Nanobody swaps against a bacterial DUF7700 domain-containing protein

An aspartate on a β-strand, set among threonines and arginines, marked the site on this target, a bacterial DUF7700 domain-containing protein. The binder was a 118-residue nanobody. Every structure and binding effect described here was computed, and none was measured.

Target sequence: MEKQTSSTTKSDPIIIEQAGMRMTVAHRQGVGGTDEGLTFDITTAGSENAGKRILRFDCFYKNPHYHVGPSGGLDAAHKMKEEGVKDSVRWTLTQLKTRFPSMVKEAGYEEIAERIDQQAIADQLTRLEPEILAKY

Starting nanobody: QVQLQESGGGLVQPGGSLRLSCAASGSISSIFLMGWYRQVPGKERELVATIYGDRPLMFADSARGRFTISRGNAKNTVYLQMNNLKPEDTAVYYCWSYTFGDDSYETWGQGTQVTVSS

Predicted starting complex, target first:
Amino acid sequence: MEKQTSSTTKSDPIIIEQAGMRMTVAHRQGVGGTDEGLTFDITTAGSENAGKRILRFDCFYKNPHYHVGPSGGLDAAHKMKEEGVKDSVRWTLTQLKTRFPSMVKEAGYEEIAERIDQQAIADQLTRLEPEILAKY
Amino acid sequence: QVQLQESGGGLVQPGGSLRLSCAASGSISSIFLMGWYRQVPGKERELVATIYGDRPLMFADSARGRFTISRGNAKNTVYLQMNNLKPEDTAVYYCWSYTFGDDSYETWGQGTQVTVSS
Repeated sequence: MEKQTSSTTKSDPIIIEQAGMRMTVAHRQGVGGTDEGLTFDITTAGSENAGKRILRFDCFYKNPHYHVGPSGGLDAAHKMKEEGVKDSVRWTLTQLKTRFPSMVKEAGYEEIAERIDQQAIADQLTRLEPEILAKY
Repeated sequence: QVQLQESGGGLVQPGGSLRLSCAASGSISSIFLMGWYRQVPGKERELVATIYGDRPLMFADSARGRFTISRGNAKNTVYLQMNNLKPEDTAVYYCWSYTFGDDSYETWGQGTQVTVSS
């Protein structure tokens, strides 16, 4: 039987599901031709509205940024460097471990936000952090 | 666009086996993940298994050890082998795919009924 838990292979994505959400963490290359880095994509899951963006953290080398809510392109994105962020991946992990429900509520998904177990998400991300950083 | 078509559902006795198939068509090179969800009436869809390339990634706790996910030779088909089926496995099973890039989106099949009953 093949391994049935999340993989420790560097190329594998990490997937977390909780509270009607899916978080997908994977490395992206060739963004705008020359940018690359980890994306944390948080979308709705398990319903007819599945696949809608809730939050997205594009921890790219050149243009690290994040999105709050289902709408808006790069012009509406929050630029991490302009907000003083130096280490986009570690900053993103801190946001998700400490204020995830409030960000989900800000994104317009209050019912989902109320279902989030912040401590459980923080514990899970802490366990996965070495694997996440190894993909970087 | 990605299109997904499930098959292989049906009625089976407890302890039996079924193999579900999902054929993908359209822009299949854009697919990042494929997998299976299931839904019992009145409940949210729950993850059953996911596959990345040829590598199984995740299984629901209830499926672990009993279900296997694999990709077919043509790469556009994903299988869910379900062994030692129990009445609580009764659900509509949905094939699912996830495209990950500048835009992210999901595609769902129409669902196939699995019924485990004597």

Numbering ran sequentially along each chain, with no antibody scheme. That aspartate, target D41, hydrogen-bonded to the nanobody's CDR3, which also formed salt bridges with target R22 and R28. CDR1 and CDR2 lay against target D12, P13 and I15, while the framework reached target E17, G46 and R115. Each mutant was made from, and compared with, the best design so far, called the template.

1. L33K, Y98F and D102E together gave far lower predicted affinity. In the template, L33 of CDR1 rested on target I15. In CDR3, Y98 lay on target T24 and hydrogen-bonded to target D41, and D102 paired with target R28. The mutant could not be placed with confidence. A charged lysine beside an isoleucine was a plausible cost, but the swaps were not separated.

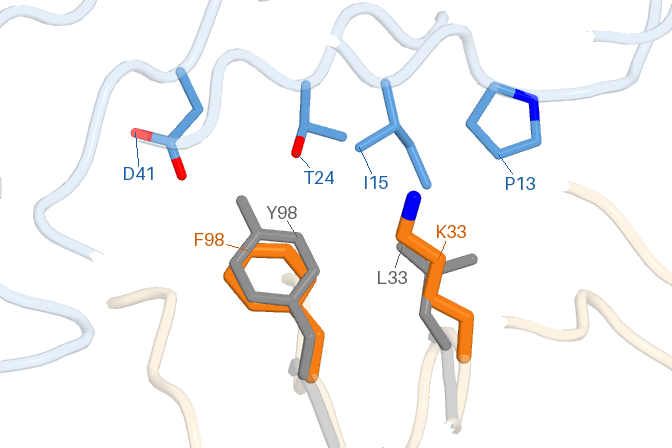
L33K and Y98F laid onto the template's pose, with old side chains gray, new ones orange, and target P13, I15, T24 and D41 blue. Throughout, dashed lines are the polar contacts of just the one model drawn; a bond that most other predictions lack is treated as absent in the text.

2. With F32L alone, predicted affinity was lower. The CDR1 phenylalanine had covered target P13 and A26, and no reliable pose emerged for leucine. Aromatic rings stack well on proline, so hydrophobic character without the flat ring was probably not enough here.

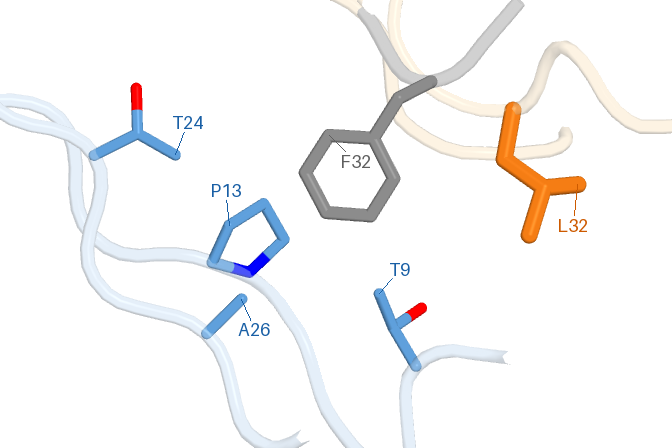
F32L beside target T9, P13, T24 and A26.

3. S29D left predicted affinity about the same. Neither serine nor aspartate at this CDR1 position kept a steady contact with the target, which fitted the neutral result. The starting design remained the template.

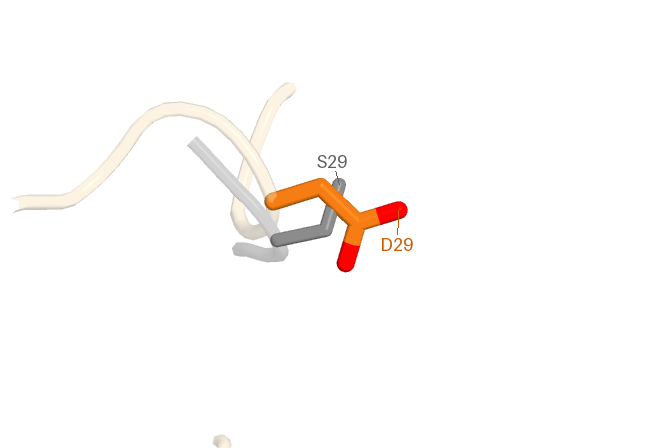
S29D, with no target residue near enough to draw.

4. G101S, D103T and Y105E, all in CDR3, made predicted affinity higher. Position 101 hydrogen-bonded to target R56 through its backbone both before and after. T103 just grazed that arginine, where D103 had made no steady contact, and position 105 stayed off the target. Elsewhere, framework R45 picked up target S47, and binder E106 let go of target A50. These small shifts did not clearly explain the gain. All three swaps entered the template.

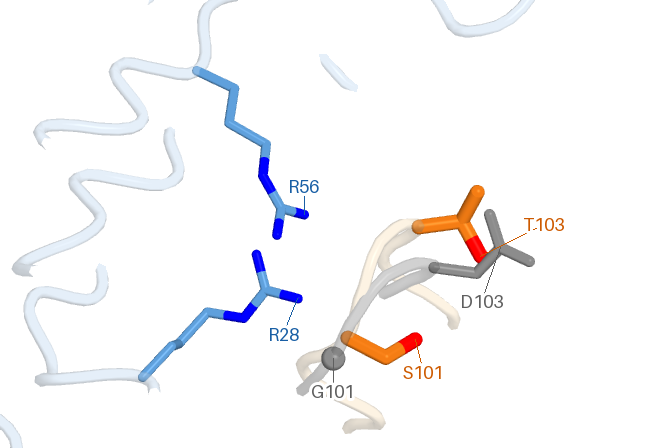
G101S and D103T near target R28 and R56.

5. The mutant carrying R55H, D102E and S104F had far lower predicted affinity. R55 of CDR2 had formed a salt bridge with target D12, D102 had done so with target R28, and S104 had hydrogen-bonded to target D41 and R56. The new contacts could not be modelled reliably. Histidine is shorter than arginine and mostly neutral, glutamate holds its charge farther out, and phenylalanine has no hydroxyl, so any of them might have disturbed these polar links.

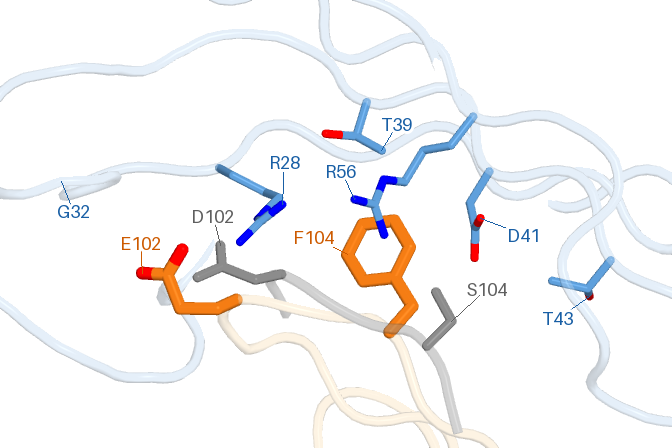
S104F and D102E with target residues including R28, D41 and R56.

6. After Y98H, S101Y and E106W, predicted affinity was far lower. The template had used Y98 against target T24 and D41, the S101 backbone against target R56, and E106 against target R22 and G51. No trustworthy pose was found. Tryptophan could not have replaced the salt bridge from E106 to target R22, though the shorter ring at 98 or the added bulk at 101 may also have mattered.

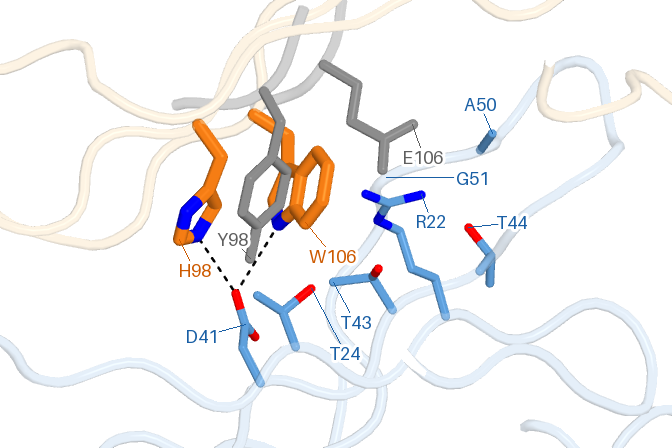
E106W and Y98H with target residues including R22, T24, D41 and G51.

7. A single CDR2 swap, L57F, sent predicted affinity far lower. Leucine had nestled against target D12 and P13, while the phenylalanine's placement was uncertain. The space presumably suited a branched aliphatic side chain better than a larger, rigid ring.

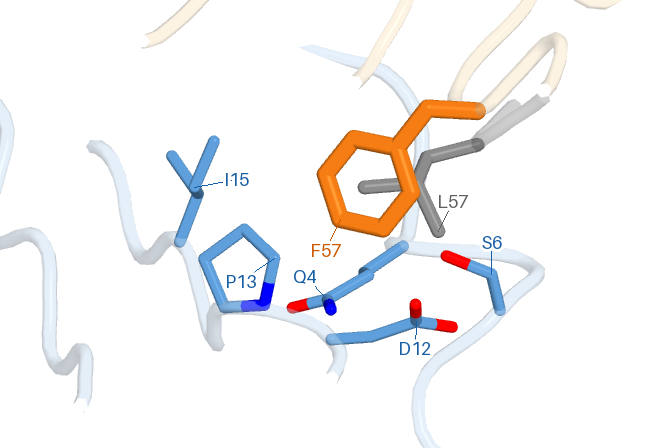
L57F near target Q4, S6, D12, P13 and I15.

8. Combining F59T, S101G and D102Y produced far lower predicted affinity. Y102 gave up the salt bridge to target R28, instead leaning on target G73 and hydrogen-bonding to its backbone. G101 kept the backbone bond to target R56, position 59 in CDR2 had no steady contact either way, and binder R45 lost target S47. The broken charge pair was the most visible suspect, but greater flexibility at 101 or a structural effect at 59 could not be excluded.

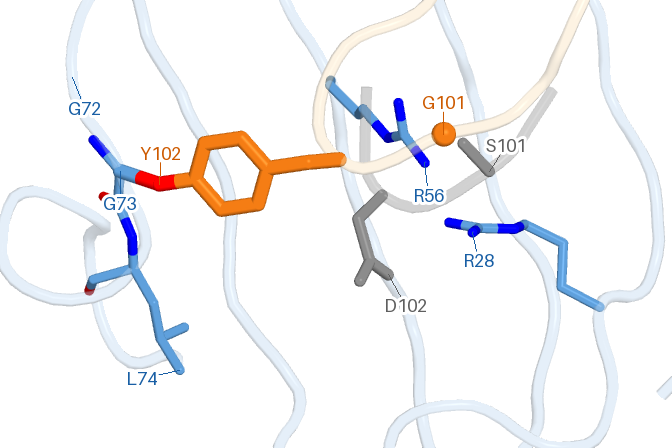
D102Y and S101G beside target R28, R56, G72, G73 and L74.

9. For Y52W, R55K and D102T, predicted affinity came out far lower. Y52 of CDR2 had lain on target D12 and P13, while R55 and D102 had paired with target D12 and R28, respectively. The mutant yielded no dependable pose. Both CDR2 swaps kept their chemical class but changed shape, and threonine removed a charge, leaving the cause unresolved.

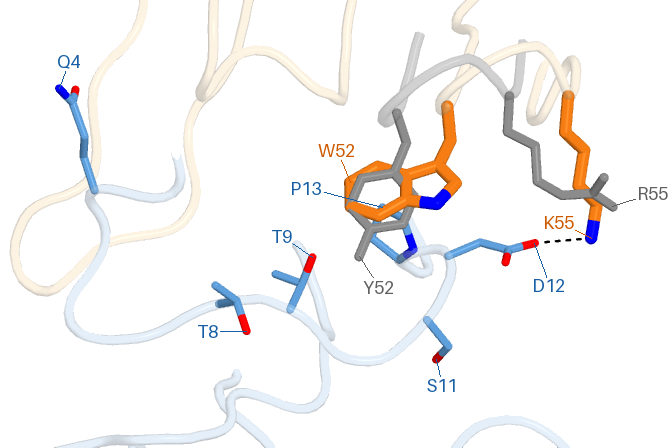
Y52W and R55K with target residues including S11, D12 and P13.

10. S104Y by itself made predicted affinity far lower. The small serine hydroxyl had linked target D41 and R56, and the tyrosine could not be positioned with confidence. Tyrosine also has a hydroxyl, but at the far end of a ring. Along with the mutant containing S104F, this suggested little room for an aromatic residue at 104.

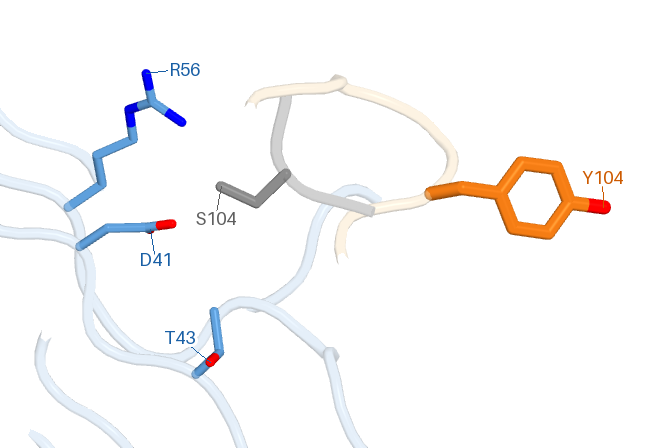
S104Y laid onto the template's pose, with target D41, T43 and R56.

11. Pairing F32Y with Y98R resulted in far lower predicted affinity. F32 had sat on target P13 and A26, and Y98 had engaged target T24 and D41. No firm pose showed what replaced those contacts. Arginine might seem a natural partner for the target's aspartate, but it would have added positive charge to an arginine-rich surface. The new hydroxyl at 32 may also have been a poor match for a nonpolar patch.

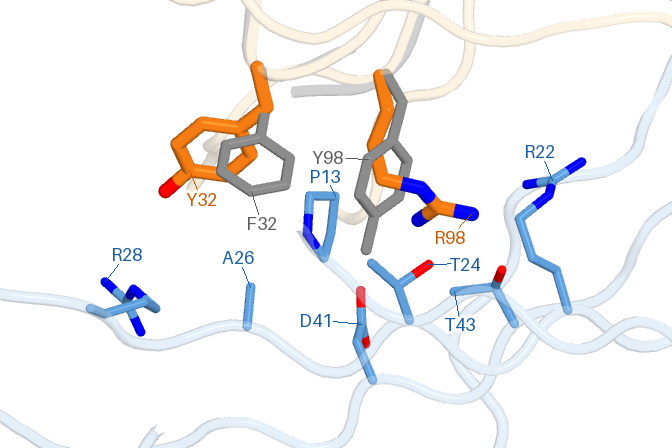
Y98R and F32Y laid onto the template's pose, with target residues including P13, R22, A26 and D41.

12. S29D with E106D brought higher predicted affinity. D29 again stayed clear of the target. D106 kept the salt bridge to target R22 and the contact with target G51, and regained target A50. Within CDR3, the S101 backbone added a hydrogen bond to target R28, while S104 lost its bond to target R56. Since S29D alone had been neutral in the starting design, the shorter acid at 106 was the likelier cause, perhaps by seating the loop more closely. Both swaps were carried forward.

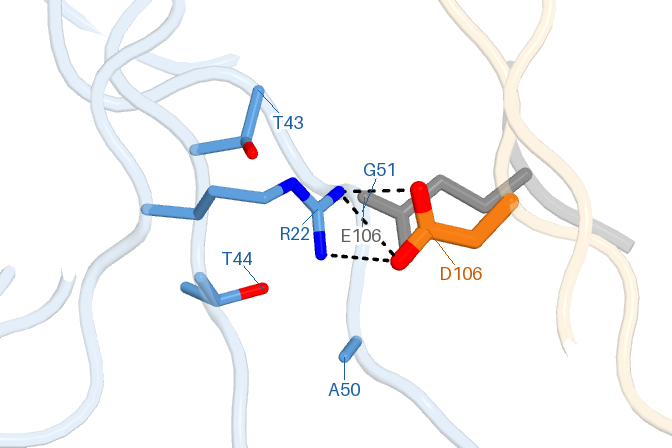
E106D beside target R22, T43, T44, A50 and G51.

13. With Y98F and S101N, predicted affinity was far lower than the template's. F98 still lay on target T24 but had no hydroxyl to offer target D41. N101 preserved the backbone bonds to target R28 and R56. Binder F100 gained target T24, while R55 and D106 lost their packing against target D12 and A50, respectively. The missing hydrogen bond was the simplest explanation and fitted the other swaps at 98, although none was tested alone.

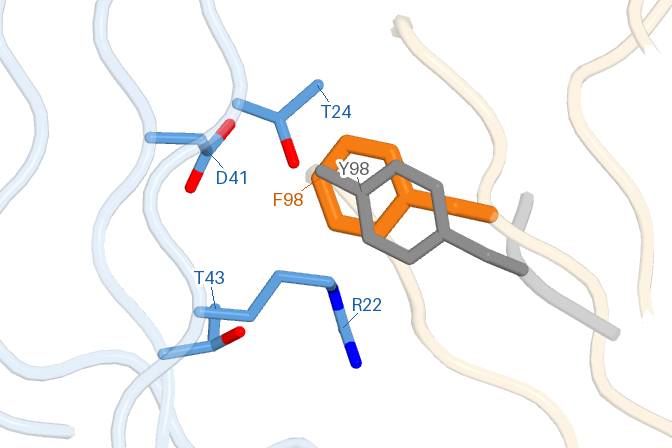
Y98F among target R22, T24, D41 and T43.

14. L33A, F100Y and T103V led to far lower predicted affinity. L33 had covered target I15, F100 had spread across target A26, R28, T39 and D41, and T103 had only brushed target R56. The mutant's pose was too uncertain to read. Alanine may have left a gap, the tyrosine hydroxyl may have crowded its site, or valine may have altered the loop.

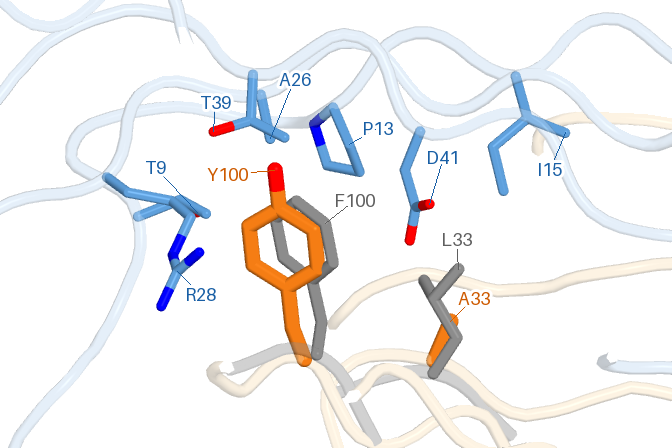
F100Y and L33A with target residues including I15, A26, R28, T39 and D41.

15. F100L on its own gave higher predicted affinity. Leucine kept contact with target R28 and D41 but no longer reached target A26 or T39, and binder T103 gained a backbone hydrogen bond to target R56. The smaller side chain may have let CDR3 settle into a better hydrogen-bonding arrangement at the cost of some packing. The swap was kept.

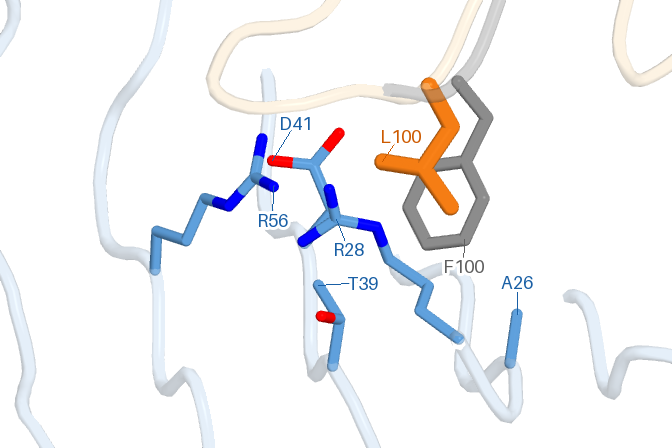
F100L among target A26, R28, T39, D41 and R56.

That mutant was the best design overall, carrying S29D, F100L, G101S, D103T, Y105E and E106D. Its predicted affinity was far higher than that of the starting nanobody, and its interface was modelled with confidence.

Final nanobody: QVQLQESGGGLVQPGGSLRLSCAASGSIDSIFLMGWYRQVPGKERELVATIYGDRPLMFADSARGRFTISRGNAKNTVYLQMNNLKPEDTAVYYCWSYTLSDTSEDTWGQGTQVTVSS

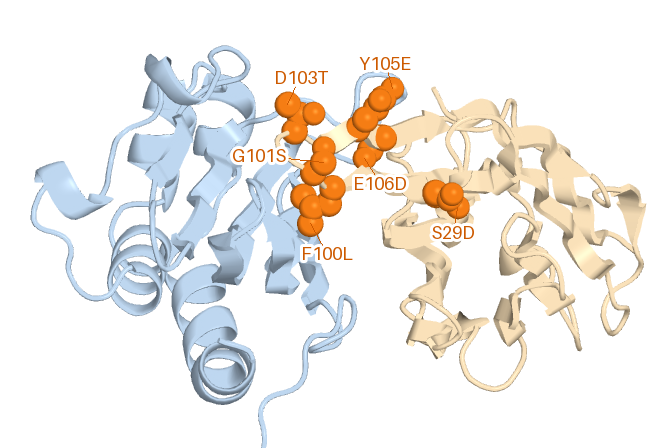
The whole final complex, with the target pale blue, the nanobody pale orange, and side chains that differ from the start as orange spheres.

Against this target, the predictions favored a CDR3 with compact, mostly polar side chains around target D41 and the neighboring arginines. Binder Y98 and S104 offered hydroxyls to that aspartate, D102 and D106 paired with target R28 and R22, and the backbone from 101 to 103 bonded to target R56. Leucine was preferred to phenylalanine at 100. In the other loops, the favored design kept an aromatic F32 on target P13 and A26, a hydrophobic L33 on target I15, and Y52 and R55 at target D12. Framework Y37, E44 and R45, along with W96 of CDR3, also carried contacts but were never varied.

The clearest things to avoid, each shown by a single swap, were tyrosine at 104, phenylalanine at 57 and, less severely, leucine at 32. On the weaker evidence of combined swaps, the predictions also favored leaving Y98, D102 and L33 in place and keeping an acid at 106.